Shaping a minibinder against a Tox-MPTase4 domain

The starting design was a 93-residue helical minibinder that rested three of its helices against a Tox-MPTase4 domain-containing protein from Chryseobacterium sp. FH2.

Target: MFLRDDATELTIQHEMWHIDDFKKLGFTEYHNTPNWQLEELVWERVWKQKHRWTQEEILESYKYYLTECRKQGGIPKLVEELEKTIK

Starting binder: SSSVVIAILRLAADYGDSLSPESVIRFLLEQVPDPDNEELRRIVERAFRIVRRKRGLISAKYVAYFALFAIGKAFKNDPDVQEAAEKIYNRLQ

Predicted starting complex, target first:
Amino acid sequence: MFLRDDATELTIQHEMWHIDDFKKLGFTEYHNTPNWQLEELVWERVWKQKHRWTQEEILESYKYYLTECRKQGGIPKLVEELEKTIK
Amino acid sequence: SSSVVIAILRLAADYGDSLSPESVIRFLLEQVPDPDNEELRRIVERAFRIVRRKRGLISAKYVAYFALFAIGKAFKNDPDVQEAAEKIYNRLQ
């Protein structure tokens, strides 16, 4: 029995949260929303439910969110606790 | 072929209860005319992981939404596919 594929449980949940937002926003609005904002919505859920994830998973998700913001000129909602951990 | 992709999306919307989530995703993969379309391939591969991990826990409606999500991203520059996909999306709502 394989214990896992290449995906973590957080990675699976991440994609499912995008689908939840797709259902809520509607087809046109979702596809017109900047990607960094869609990633922010998912990041907020990761942080709100941080007890479900390892510190490593949380940091990887946070760094990914920051990267998407920088790519598109978005202004990230920083978490002081995590900023201290990164540096 | 945009018309085949649209037919598959309609099939998933109309007959999702009669089709397995894995079959719908597999049919979509078989219709990708460019196997080097990395964005579509990654999205579809993630769909396989979700369906495999959540076997028996996700609905046909969820699969239809995911298929529409993936197609909307993969064919964002094809207005005929976008229009047809949005019509199917609205039928699910």

Binder helix 3 met target E9, I12, E15 and M16, helix 4 covered target I19, F22 and their neighbours, and helix 5 lay against target F27. All structures and outcomes here were predicted by a model, and real binding may differ. Each trial mutated the reference, the best binder so far.

Trial 1 made R53V/K54V in helix 3. Both old residues formed salt bridges with target E9; R53 also hydrogen-bonded to the target's A7 backbone, and K54 touched its M16. The model judged binding far less likely and found no reliable pose. Valine can make neither polar interaction, a plausible cause.

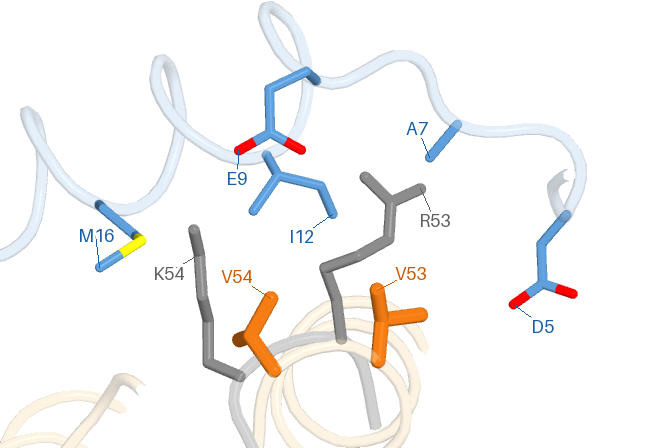
R53V/K54V overlaid on the earlier pose near target A7, E9 and M16, with old side chains gray, new ones orange and target residues blue. Only one of the repeated predictions is pictured each time, with dashes for its possible hydrogen bonds; a bond that most other predictions lack is treated as absent in the text.

Trial 2, Q82E/Y89H, changed two helix 5 residues lying against target F27. Y89 also touched target F22 and G26 and made hydrogen bonds to the nearby backbone. Predicted binding became much less likely, with no dependable placement. Added polarity may have suited this aromatic patch poorly.

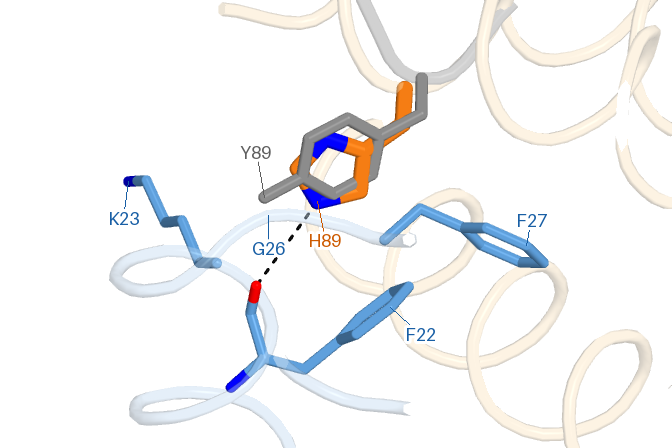
Y89H beside target F22, K23, G26 and F27.

In trial 3, I50L/K73I, the isoleucine had packed against target I12 and M16, while the lysine grazed target H31. This variant was far less likely to bind, by the model, and its position was uncertain. The old contacts did not explain so large a drop.

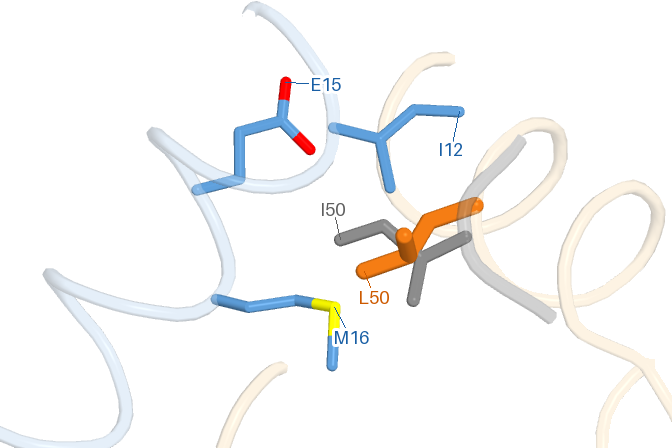
I50L near target I12, E15 and M16.

Trial 4 combined R53V/L68D/F69W. R53 had held target A7 and E9, L68 touched target F22, and F69 sat among target H18, I19, F22 and Y30. The modelled chance of binding fell sharply, and no clear pose emerged. A lost salt bridge, a charge against a ring or crowding could each have been responsible.

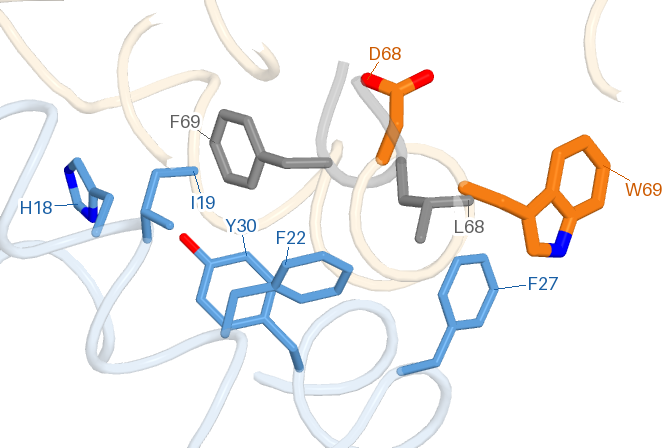
L68D and F69W overlaid on the earlier pose near target H18, I19, F22 and Y30.

Trial 5 was I58S/Y62R/Y89L. Loop residue I58 had no stable contact, Y62 covered target M16 and I19, and Y89 lay across target F22, G26 and F27. The model rated binding much less likely and could not settle the complex. Losing two aromatic rings may have cost too much packing.

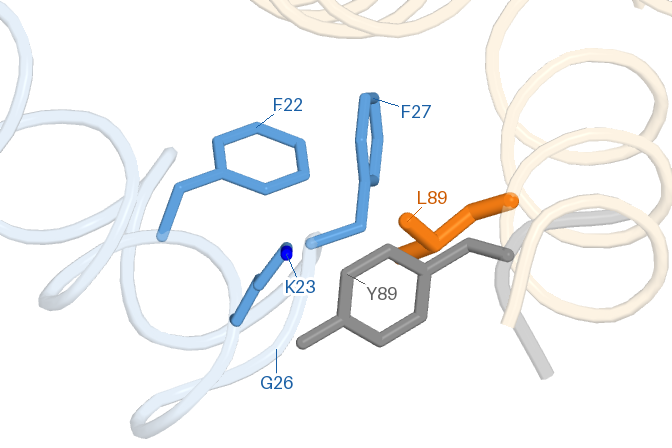
Y89L beside target F22, G26 and F27.

Trial 6, R46Y/K54N, replaced the salt-bridge partners of target E15 and E9, respectively. By the model, binding was less likely, with no trustworthy pose. Removing two positive charges from an acidic surface was a possible reason.

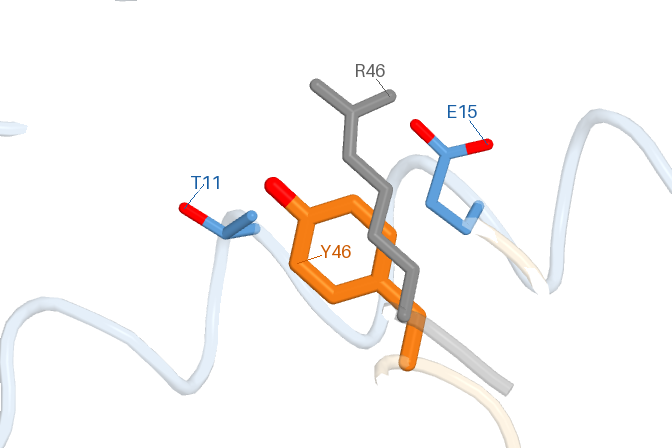
R46Y near target T11 and E15.

Trial 7 introduced R26Q/E30N/L68A. The first two residues, in helix 2, made no lasting target contact, while L68 touched target F22. The variant was predicted to be far less likely to bind and could not be placed reliably. Alanine may have covered F22 poorly, though the helix 2 changes could have affected the fold.

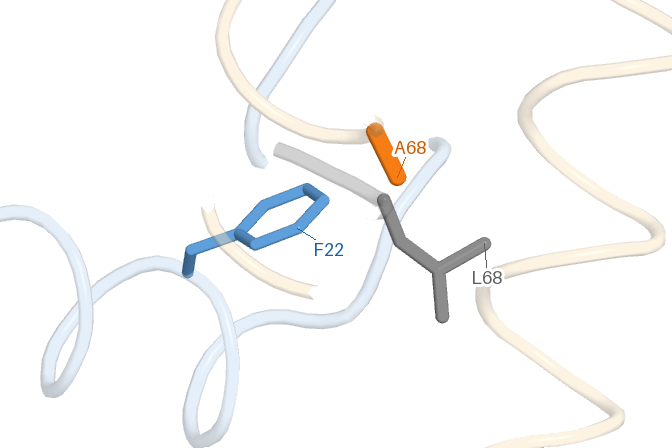
L68A beside target F22.

In trial 8, R49I/A85G, the helix 3 arginine had no regular partner, and the helix 5 alanine rested on target F27. The model found this design more likely to bind, and it became the reference. I49 packed against target L3 and I12, while G85 only brushed target F27, which L68 now reached. The new nonpolar contact probably helped, though it was not tested alone.

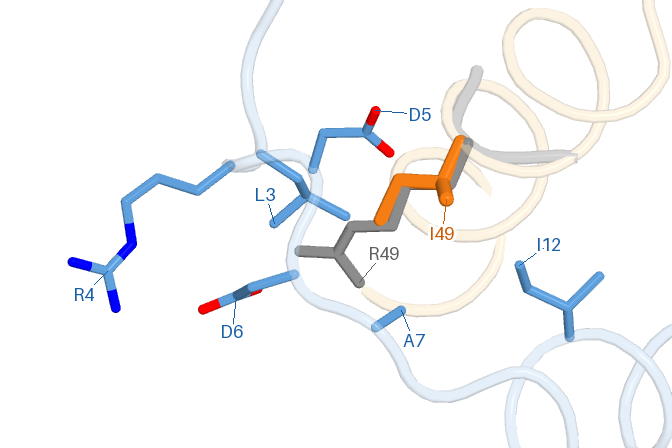
R49I near target L3 and I12.

Trial 9, I49D/I50V, altered the residue against target L3 and I12 and its neighbour against target I12 and M16. The predicted likelihood of binding hardly moved, so the reference stayed. V50 kept both contacts, but D49 only skimmed the target. Close packing at 49 was apparently dispensable here.

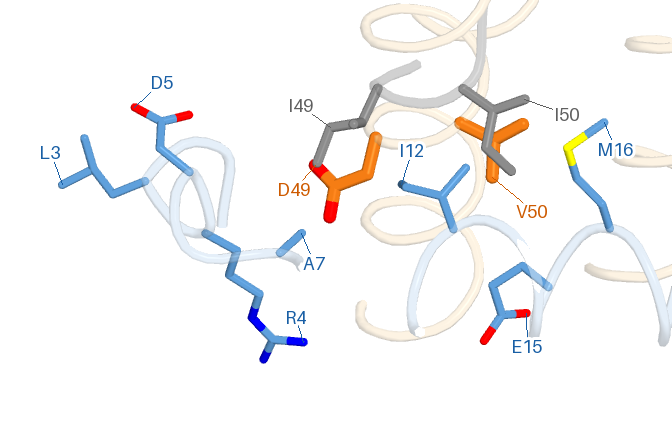
I49D/I50V near target L3, I12 and M16.

Trial 10 made F48Y/R53K/E86Y. F48 had no steady partner, R53 touched target I12 and hydrogen-bonded to the target's A7 backbone, and E86 hydrogen-bonded to target T28. Binding was far less likely, by the model, and the pose was unresolved. Lysine kept the charge but perhaps lacked arginine's reach; either tyrosine could also have interfered.

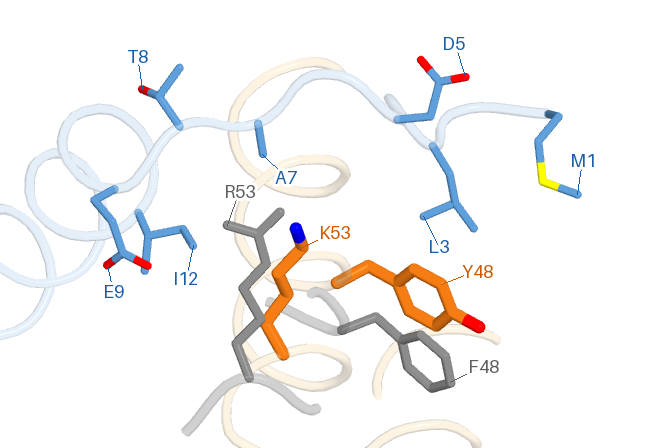
F48Y and R53K near target A7, E9 and I12.

Trial 11, R41H/E86N, changed a helix 3 residue without stable target contact and the partner of target T28. The model saw binding as about equally likely, and neither mutation was kept. H41 gained no partner, and N86 leaned on target F27 instead, suggesting that the hydrogen bond was expendable.

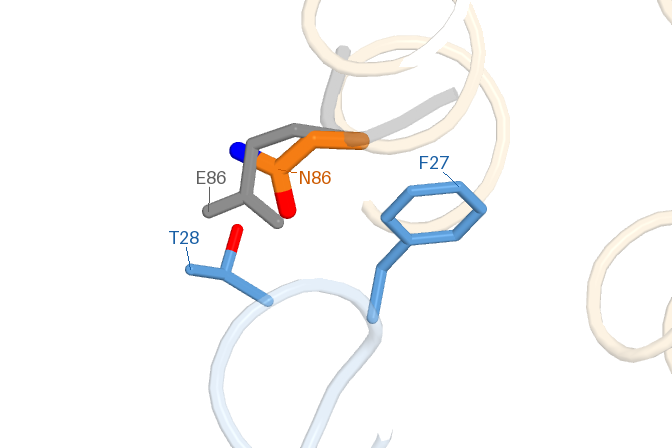
E86N beside target F27 and T28.

Trial 12 tried I49V/E86H, at the contacts with target L3 and I12 and with target T28. The variant was less likely to bind, according to the model. Both new side chains merely grazed the target. Since each site had tolerated another change, loosening both together may have mattered.

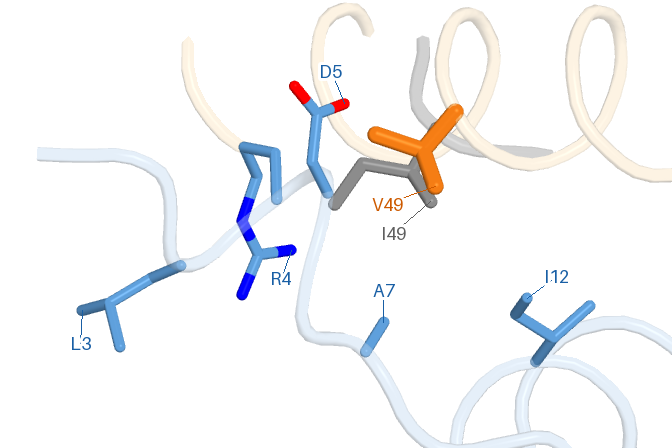
I49V near target L3, A7 and I12.

In trial 13, F69M/Y89F, the old F69 sat among target H18, I19, F22 and Y30. Y89 covered target F22, G26 and F27 and hydrogen-bonded to the target's K23 backbone. Modelled binding became more likely, and both mutations entered the reference. M69 kept the same neighbours, and F89 packed against all four of tyrosine's partners without the hydroxyl. Flexible methionine may have fitted better, or a plain ring may have suited the nonpolar patch.

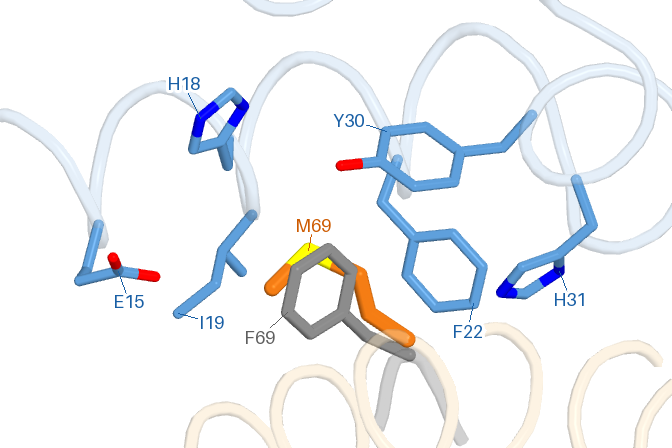
F69M among target H18, I19, F22 and Y30.

Trial 14 was Y62V/L68M, at helix 4 residues covering target M16 and I19 and target F22 and F27, respectively. The design was about as likely to bind, by the model, and was set aside. Both replacements preserved that packing, although Y62's hydrogen bond to the target's M16 backbone vanished. Other nonpolar shapes seemed adequate.

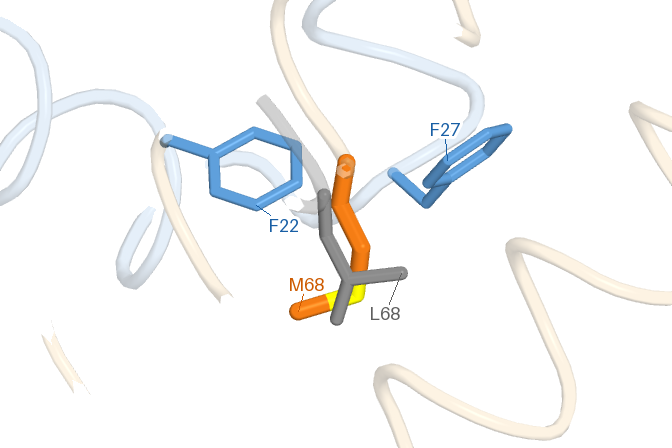
L68M beside target F22 and F27.

Trial 15, I8V/G85A, changed a helix 1 residue with no consistent target contact and the glycine skimming target F27. The predicted chance of binding stayed level, leaving the reference in place. A85 regained contact with target F27 as L68 lost it. This hinted that glycine had contributed little in trial 8.

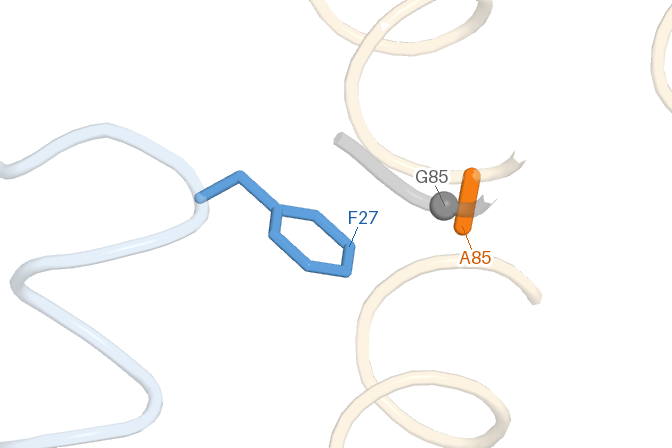
G85A beside target F27.

Trial 16 combined I49Y/K54V/F89W. I49 had touched target L3, R4 and I12; K54 paired with target E9 and touched target I12 and M16; F89 covered the patch around target F22 and F27. The model made binding less likely. W89 retained its contacts, but Y49 lost hold, V54 kept only target I12, and R53 lost its backbone hydrogen bond. The damage therefore probably lay along helix 3.

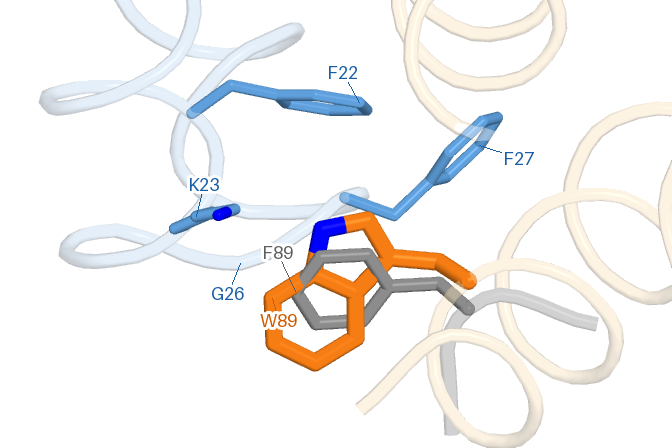
F89W beside target F22, K23, G26 and F27.

In trial 17, F66R/L68A, the phenylalanine had rested on target I19 and the leucine on target F22 and F27. Binding came out less likely in the model. R66 still touched target I19 and added a salt bridge to target E15, while A68 no longer reached target F27. The new ion pair apparently did not compensate for reduced nonpolar bulk.

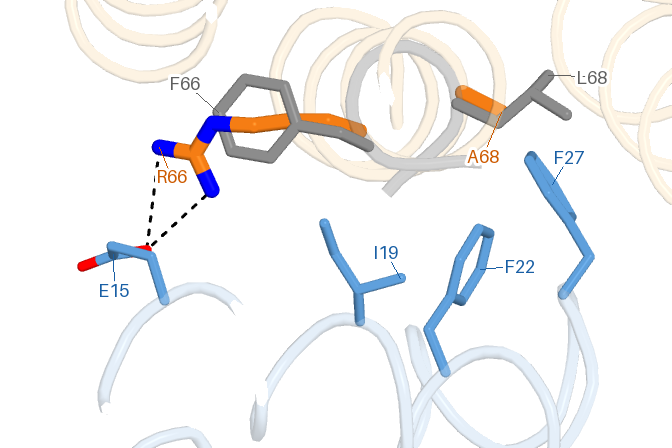
F66R/L68A near target E15, I19, F22 and F27.

Trial 18 made R46S/Y62D/A70K. R46 had paired with target E15, Y62 covered target M16 and I19, and A70 in helix 4 had no steady partner. This design was more likely to bind, by the model, and replaced the reference. S46 hydrogen-bonded to the target's L3 backbone, and D62 formed a salt bridge with target K23. K70 took over target E15 and hydrogen-bonded to the target's M1 backbone. Matched charges and a grip on the target's N-terminal segment probably helped, but no mutation was isolated.

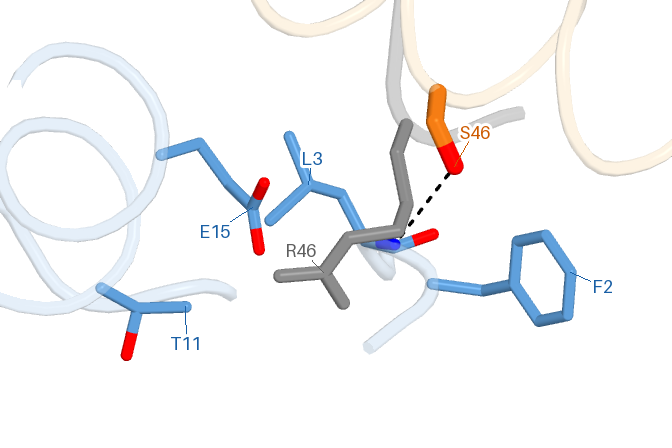
R46S near target F2, L3 and E15.

Trial 19 was R53E/K54V. R53 had engaged target A7, E9 and I12, while K54 now touched only target I12. The model scored binding as less likely, so the reference stood. E53 kept just the I12 contact, and V54 scarcely reached that residue. Glutamate lost both polar links and may have repelled target E9.

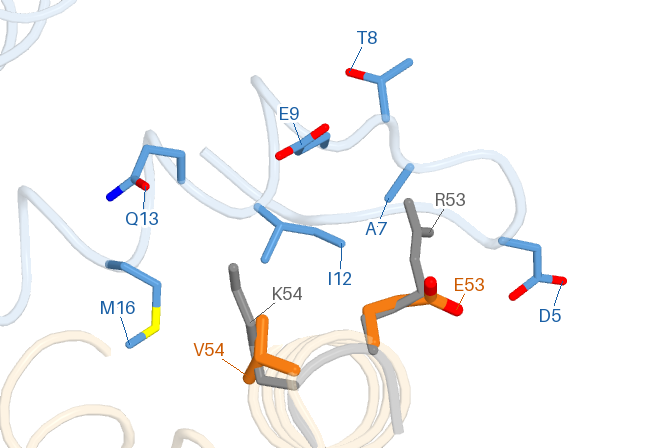
R53E/K54V near target A7, E9 and I12.

The best design came from trial 18 and carried R46S/R49I/Y62D/F69M/A70K/A85G/Y89F. By the model, it was far more likely to bind than the start, with a confidently placed interface.

Final binder: SSSVVIAILRLAADYGDSLSPESVIRFLLEQVPDPDNEELRRIVESAFIIVRRKRGLISAKDVAYFALMKIGKAFKNDPDVQEAGEKIFNRLQ

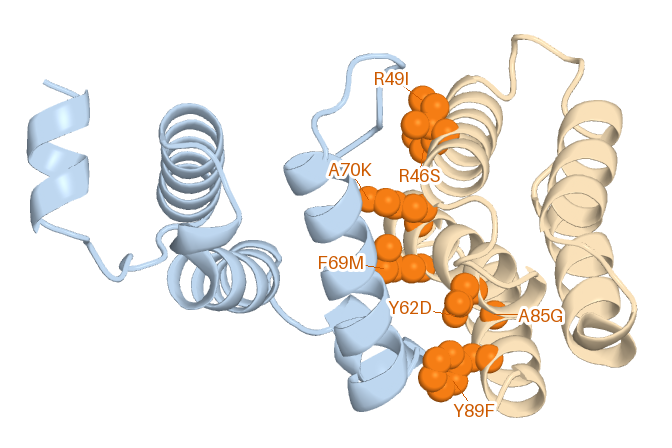
The final complex, with the target pale blue, the binder pale orange and side chains differing from the start as orange spheres.

The predictions favored a nonpolar centre over target I19, F22, F27 and Y30: phenylalanine at binder 66, leucine or methionine at 68, methionine at 69 and phenylalanine at 89. Binder I49 and I50 covered target L3, although 49 tolerated aspartate. Around this packing, the model preferred complementary polar groups: binder R53 for target A7 and E9, K70 for target E15, D62 for target K23 and S46 for the target's L3 backbone.

Every variant that replaced binder R53 or K54, put alanine or aspartate at 68, or put histidine, leucine or tryptophan at 89 was predicted to bind less readily. Those changes always came with others, so they marked risks to avoid rather than proven causes.